The starting design was an antibody Fv directed at a Sushi domain of human complement decay-accelerating factor. It could not be placed reliably on the target, so it had no defined interface.

Target sequence: RSCEVPTRLNSASLKQPYITQNYFPVGTVVEYECRPGYRREPSLSPKLTCLQNLKWSTAVEFCKK

Starting design: VH: QITLKESGPTLVKPTQTLTLTCTFSGFSLDTIIVYGSWIRQPPGKALEWLASIRRSDKEDNNPSLKSRLTVTKDTSKNQVVLTMTNMDPVDTATYYCARQIYMKRGQLTIDIWGQGTLVTVSS VL: DIQMTQSPSSLSTSVGDRVTITCRASQDIFFEVAWYQQKPGKAPKLLIYAADNLQSGVASRFSGSGSGTDFTFTISSLQPEDVATYFCQQTFSDSPTFGQGTKLEIK

Folding the sequences together gives this model.
């Protein structure tokens, strides 16, 4: 069982090595990095987890200009 | 080695329902993150995305055509099926199925297209 | 709905020339654009994804650039086999729309 593609973020993209991964089983943790021109907001998590219901954990825009 | 083939009628009368089947070969719809997609192109005109279906069976439909489109999937047959209701002569186009896969930098992109099938809608 | 405005609509140029085609998105799509080549009577073929990534097996004379709303597709030296219509597509939203195409011909 696998989650769909990781949640799209406007200001962040998936980090290596996760950008080559095509299968995300339950418990998988992926990490994002800020797109060029954006800075990380330190209090917000750059990670998502594939949950038992096959949804990604709640995604927030952790990057801002 | 990997192929997508559209099948179904090439001539449809106005008001009829079009059903097209896309058969995937060389990979399985249930073993990788892949969307099945349908795109059409009227003769001499631009490409128009119609709909996609996810591995989870969630559909995304072109909002201008949403009430007319249904996409289903049969993973045991490795097939994606487009149903489009109330066909009109303006719907005459080549219909392509396509594979959207998860590419570098976390985006879904069409990497392989079927050969396409021309569907003519006329009396 | 994200609109992709492609220019020019047609272009006629000589073998060996540099070709530039542009695509503008109606909103910020970051890097999420793909470029396709469609030869007459054939299905489209993916050339460029994520704005500047060359698809495997595609000739190095093809390239892409841009971010945000403005994107450029370039053929560094036009070859006879490059006669085709070229399309951009935004891949940012769940409704991935195409540009209207650029028909490229050789003088």
């Amino acid at each position: 069982r696998s989650c769909e593609v990781p949640t799209r973020l406007n200001s962040a993209s998936l980090k290596q090595p996760y950008i080559t991964q095509n299968y995300f089983p339950v418990g998988t943790v992926v990490e994002y990095e800020c797109r060029p021109g954006y800075r990380r907001e330190p209090s917000l998590s750059p990670k998502l987890t594939c949950l038992q219901n096959l949804k990604w954990s709640t995604a927030v825009e952790f990057c801002k200009k | 080695q990997i192929t997508l083939k559209e099948s179904g009628p090439t001539l449809v009368k106005p008001t009829q329902t079009l059903t097209l089947t896309c058969t995937f070969s060389g990979f399985s719809l249930d073993t990788i993150i892949v969307y099945g997609s349908w795109i059409r192109q009227p003769p001499g005109k631009a490409l128009e995305w119609l709909a996609s279906i996810r591995r989870s069976d969630k559909e995304d439909n072109n909002p201008s055509l949403k009430s007319r489109l249904t996409v289903t999937k049969d993973t045991s047959k490795n097939q994606v099926v487009l149903t489009m209701t109330n066909m009109d002569p303006v719907d005459t186009a080549t219909y392509y199925c396509a594979r959207q896969i998860y590419m570098k930098r976390g985006q879904l992109t069409i990497d392989i297209w079927g050969q396409g099938t021309l569907v003519t809608v006329s009396s | 709905d994200i609109q992709m405005t492609q220019s020019p609509s047609s272009l006629s140029t000589s073998v060996g020339d540099r070709v530039t085609i542009t695509c503008r998105a109606s909103q910020d799509i970051f890097f999420e654009v793909a470029w396709y080549q469609q030869k007459p009577g054939k299905a489209p073929k993916l050339l460029i994804y994520a704005a500047d990534n060359l698809q495997s097996g595609v000739a190095s004379r093809f390239s892409g650039s841009g971010s945000g709303t403005d994107f450029t597709f370039t053929i560094s030296s036009l070859q006879p086999e490059d006669v085709a219509t070229y399309f951009c597509q935004q891949t940012f939203s769940d409704s991935p729309t195409f540009g209207q195409g650029t028909k490229l011909e050789i003088k």

All structures and changes in binding described here were computed, not measured. Residues are numbered sequentially along each chain; antibody residues are marked VH or VL, and all others belong to the target.

## Candidate 1

VH I33R/K104N was predicted to improve binding greatly. The Fv now adopted a well-defined position, in which VH R33 of CDR-H1 hydrogen-bonded to the backbone of target I19 and lay against T20 and N22. VH N104 in CDR-H3 only grazed target Q16, I19 and T20. Arginine offers reach and hydrogen-bond donors that isoleucine lacks, which may suit this polar patch, although the mutations were not tested separately. Both were carried forward.

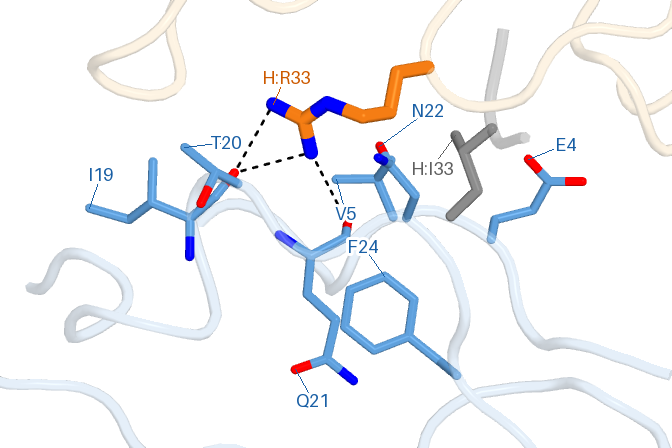
VH I33R near target I19, T20 and N22, with the old side chain in gray, the new one in orange and target residues in blue. In every panel, a dashed line is a polar contact in that particular model; the description keeps to bonds found in a majority of the models.

## Candidate 2

With VH I32L/R105L and VL E32D, predicted affinity fell sharply. In the best design so far, VH I32 rested on target N22, VH R105 brushed I19, and VL E32 formed a salt bridge with R8. The candidate had no dependable binding geometry, so its contacts could not show which mutation was responsible. It was set aside.

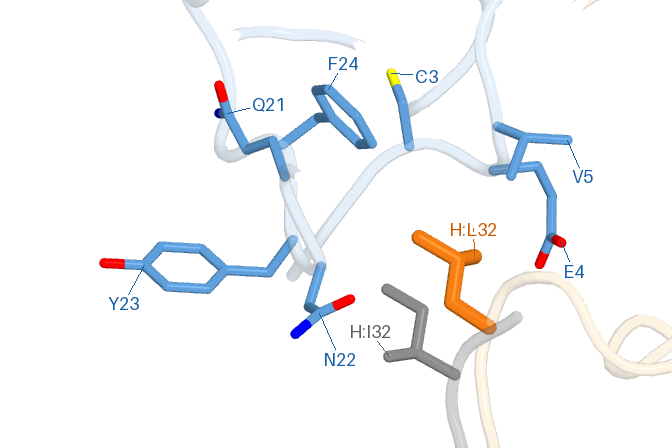
VH I32L beside target E4, V5, N22 and F24.

## Candidate 3

VH I32N/R55N/R105S scored far below candidate 1, and its placement on the target was uncertain. The replaced arginines had made only marginal contact, VH R55 with target S2 and E4, and VH R105 with I19. Losing nonpolar surface at VH 32 or positive charge near target E4 could have contributed, but the effects could not be separated.

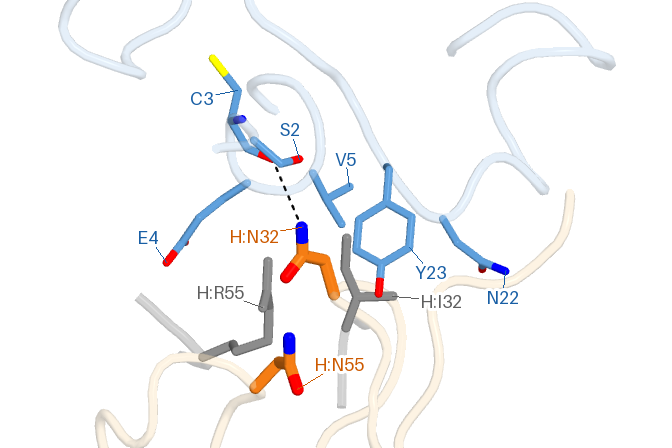
VH I32N/R55N with target S2, E4, V5 and N22.

## Candidate 4

VH I32A/N104K with VL E32D was a poorer predicted binder than candidate 1, despite several new interactions. VH A32 formed a main-chain hydrogen bond with target N22, where isoleucine had simply rested, and touched F24. VL D32 kept the salt bridge to target R8 and added one to R35, while VH K104 stayed peripheral. Elsewhere, VH R55 gained hydrogen bonds to target S2 and C3.

However, VH R33 lost its bond to the target I19 backbone, VL F30 lost contact with P36, and VL F92 with R35. These losses may have outweighed the gains, and the mutations were dropped.

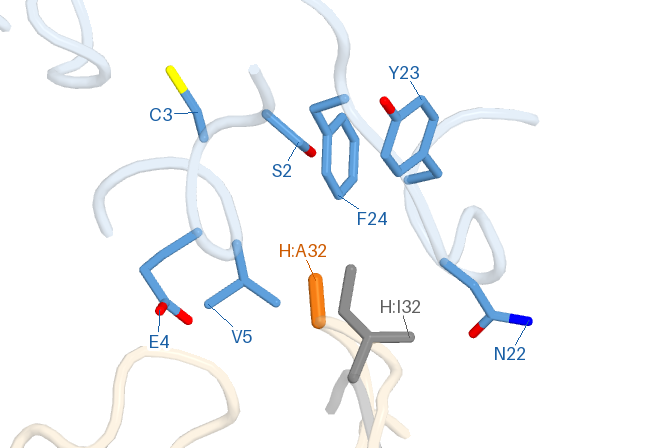
VH I32A among target E4, V5, N22 and F24.

## Candidate 5

Combining VH I32S/S56K with VL F92Q was predicted to diminish binding severely relative to candidate 1, and no reliable complex emerged. Previously, VH I32 had touched target N22, VH S56 had held E4 through packing and a backbone hydrogen bond, and VL F92 had lain against N10 and R35 while its backbone bonded to R8. Exchanging hydrophobic side chains for polar ones may have removed useful packing, though the lysine could also have been responsible.

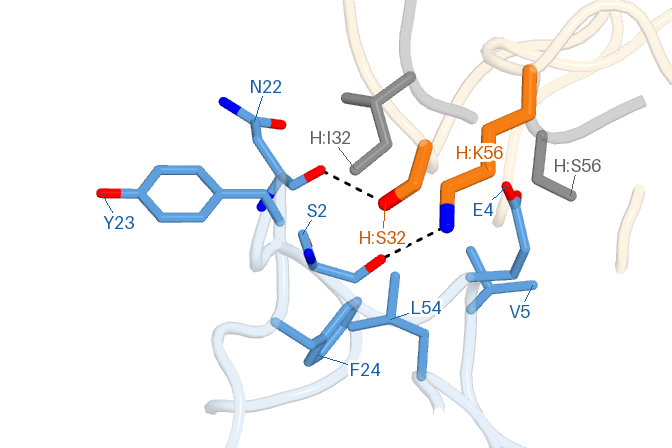
VH I32S/S56K near target S2, E4, N22 and F24.

## Candidate 6

Predicted affinity dropped steeply with VH R33Y/R55H and VL F92Q, leaving candidate 1 in place. The Fv again lacked a settled orientation. Tyrosine may have been unable to reproduce the bond from VH R33 to the target I19 backbone. The same candidate also removed the VL F92 ring from target N10 and R35 and the VH R55 charge from near E4, so no single cause was established.

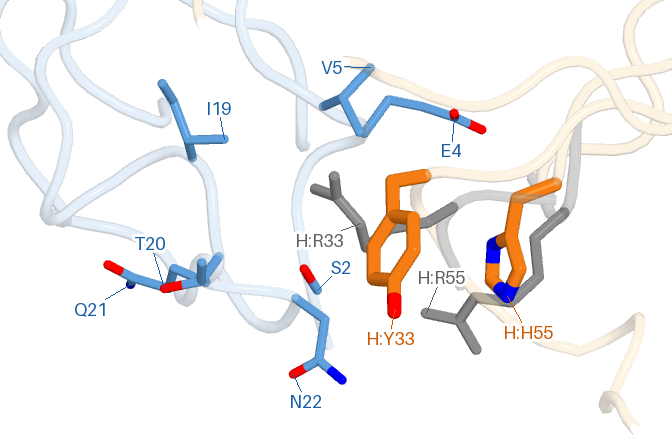
VH R33Y/R55H with target S2, E4, I19, T20 and N22.

## Candidate 7

VL F30Q/F92Y was a much poorer predicted binder than candidate 1 and could not be positioned with confidence. VL F30 had lain across target R35, P36 and Y38, where proline and tyrosine offer good surfaces for an aromatic ring. Glutamine plausibly fitted less well there, although the hydroxyl added at VL 92, beside target N10 and R35, might also have interfered.

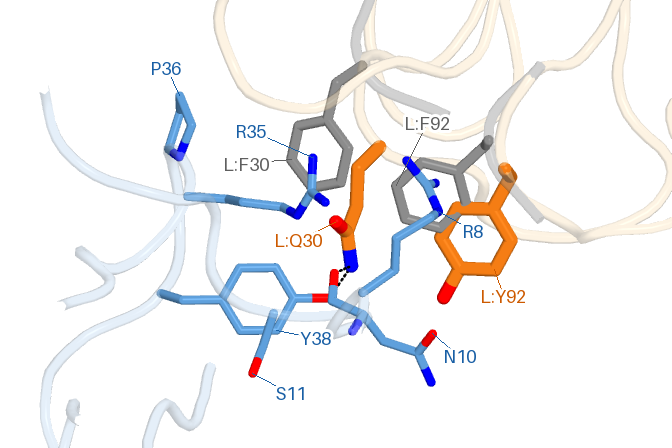
VL F30Q/F92Y beside target R8, N10, R35, P36 and Y38.

## Candidate 8

VH Q107E with VL F92L scored about level with candidate 1. VH E107, like the glutamine, only skimmed target R8 and formed no salt bridge. VL L92 lost the packing against target N10 and R35 but retained the backbone bond to R8, which needs no particular side chain. Gains elsewhere, including a salt bridge from VH R54 to target E4, may have offset losses such as the VH G106 bond to R8. Neither mutation was kept.

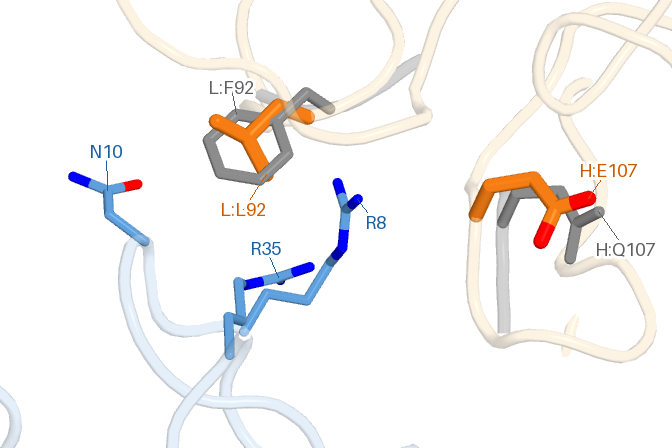
VL F92L and VH Q107E with target R8, N10 and R35.

## Candidate 9

VH Y102F/R105L/G106N was predicted to boost binding over candidate 1 and became the best design so far. Whereas VH R105 had scarcely reached target I19, the leucine settled among V5, L14, I19 and F24 and made a main-chain hydrogen bond with I19. VH N106 exchanged the glycine's bond to target R8 for contact with S13 and L14, including a hydrogen bond to the L14 backbone. VH F102 stayed against target V5, VH N104 drew closer to I19, and the salt bridge from VL E32 to R8 disappeared.

Covering a hydrophobic patch while bonding to the adjacent backbone is a plausible explanation. VH R105L had also been present in candidate 2, however, so any benefit from it appeared to depend on the accompanying mutations.

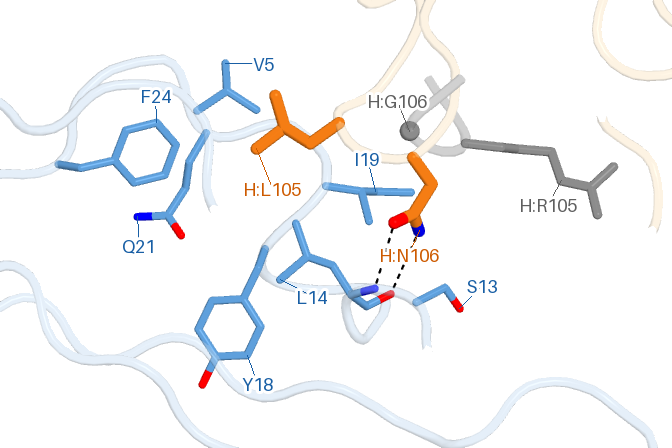
VH R105L/G106N near target V5, S13, L14, I19 and F24, with the previous binder superposed on the new pose.

## Candidate 10

VH I32L with VL F92L/S93T left predicted affinity essentially unchanged from candidate 9. By this stage VH I32 contacted target E4, V5, N22 and F24, and the similarly sized leucine did the same. VL L92 kept its backbone bond to target R8 but lost N10, while VL T93 lightly touched both, where serine had made no lasting contact. The salt bridge to target E4 passed from VH R55 to VH R54. These exchanges seemed to balance, and candidate 9 was retained.

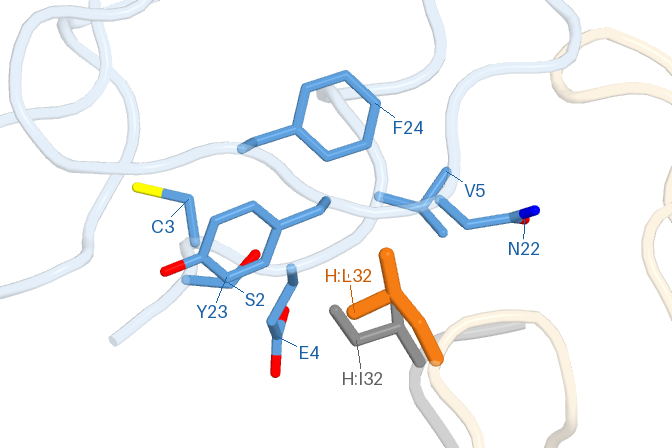
VH I32L with target E4, V5, N22 and F24.

## Candidate 11

VH S56R with VL T91Q/F92H was predicted neither to improve nor to impair binding appreciably. VH R56 preserved the contact with target E4, adding a salt bridge to it and a hydrogen bond to the S2 backbone. VL Q91 and VL H92 maintained the backbone bonds to target R8, the histidine still met N10, and VL E32 gained a salt bridge to R35. The new charge pairs may have done little more than repay the cost of displacing water. Candidate 9 remained the best design so far.

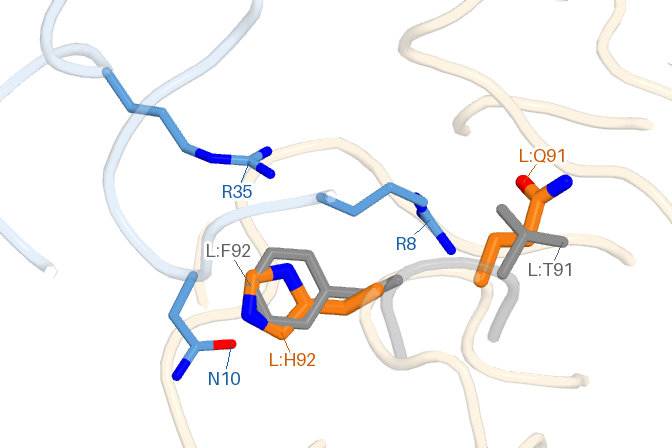
VL T91Q/F92H beside target R8, N10 and R35.

## Candidate 12

VL V33L/F92L/S93T scored on a par with candidate 9 and was not adopted. Neither side chain at VL 33 made persistent contact with the target. VL L92 again gave up target N10 while holding its backbone bond to R8, and VL T93 gained only glancing contacts. A new salt bridge from VL E32 to target R35 accompanied the loss of that from VH R55 to E4, consistent with little net change.

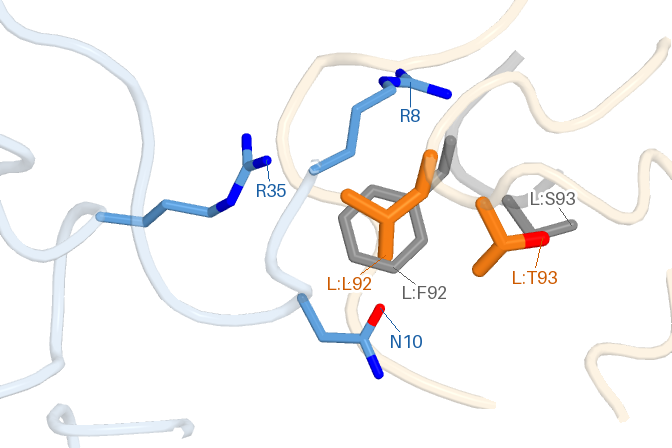
VL F92L/S93T near target R8, N10 and R35.

## Candidate 13

Predicted affinity held roughly steady with VH I32L/Q100E and VL F92L. VH L32 reproduced the isoleucine's contacts, VH 100 had no stable target contact as either residue, and VL L92 kept target R8 but not N10. VH R54 replaced VH R55 as the salt-bridge partner of target E4, suggesting that either arrangement could serve. Candidate 9 was again retained.

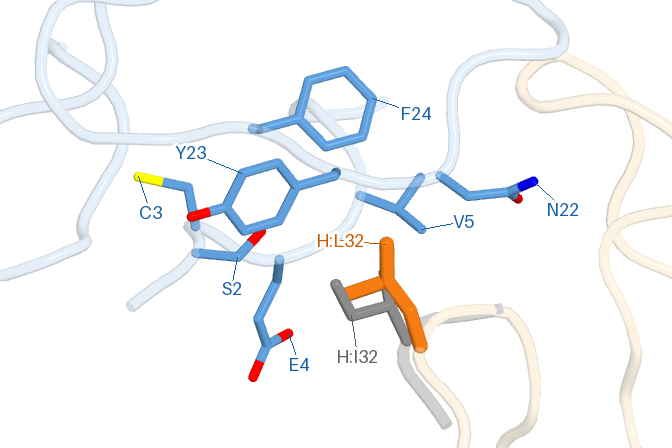
VH I32L alongside target E4, V5, N22 and F24.

## Candidate 14

VH I32L/M103K with VL S93T scored above candidate 9, and all three mutations were kept. VH L32 met the same target residues as isoleucine, VL T93 just reached R8, and neither methionine nor lysine at VH 103 engaged the target consistently. Elsewhere, VH L108 came to rest against target R8, and VH R55 lost its salt bridge to E4.

These contacts did not clearly explain the gain. Candidate 10 had shared VH I32L and VL S93T without improving, which hints at an indirect effect of VH M103K on CDR-H3. It had also carried VL F92L, however, so the lysine's contribution was not isolated.

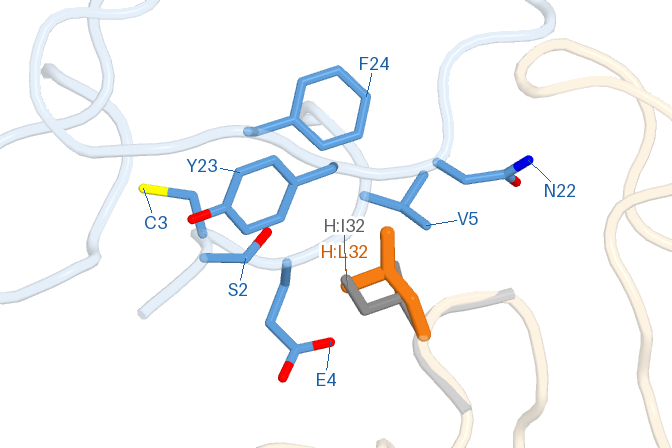
VH I32L and the neighboring target residues E4, V5, N22 and F24.

## The final design and the target's preferences

Candidate 14 was the best design overall and a far better predicted binder than the start. It carried VH I32L/I33R/Y102F/M103K/K104N/R105L/G106N and VL S93T, and its interface was modelled with confidence.

Final design: VH: QITLKESGPTLVKPTQTLTLTCTFSGFSLDTLRVYGSWIRQPPGKALEWLASIRRSDKEDNNPSLKSRLTVTKDTSKNQVVLTMTNMDPVDTATYYCARQIFKNLNQLTIDIWGQGTLVTVSS VL: DIQMTQSPSSLSTSVGDRVTITCRASQDIFFEVAWYQQKPGKAPKLLIYAADNLQSGVASRFSGSGSGTDFTFTISSLQPEDVATYFCQQTFTDSPTFGQGTKLEIK

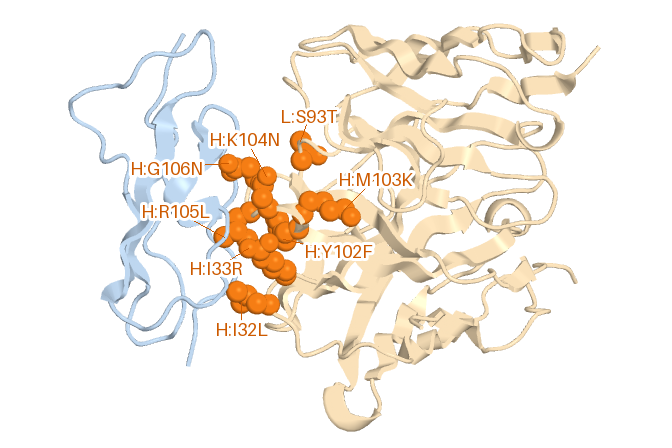
The final complex, with the target in pale blue, the binder in pale orange and side chains that differ from the start as orange spheres.

The predictions favored hydrophobic packing bordered by hydrogen bonds to the target's backbone. In CDR-H3, this meant leucine at VH 105 against target V5, L14, I19 and F24, asparagine at VH 106 bonding to L14, an aromatic ring at VH 102 against V5, and VH L108 along R8. In CDR-H1, they favored isoleucine or leucine at VH 32 and arginine at VH 33, which bonded to target N22 and the backbone of I19 and T20. VH S56 sufficed beside target E4.

On the light chain, the favored arrangement placed aromatic VL F30 over target R35, P36 and Y38, and held target R8 with the backbones of VL 91 and VL 92 and the acidic VL D94. Leucine and histidine were tolerated in place of VL F92.

The predictions disfavored combinations containing small or polar residues at VH 32, glutamine or tyrosine at VL 92, VH R33Y, VH R55N, VH R55H, VL F30Q or VL E32D, although none was tested alone. Additional salt bridges to target E4 or R35 brought no evident rise in predicted affinity.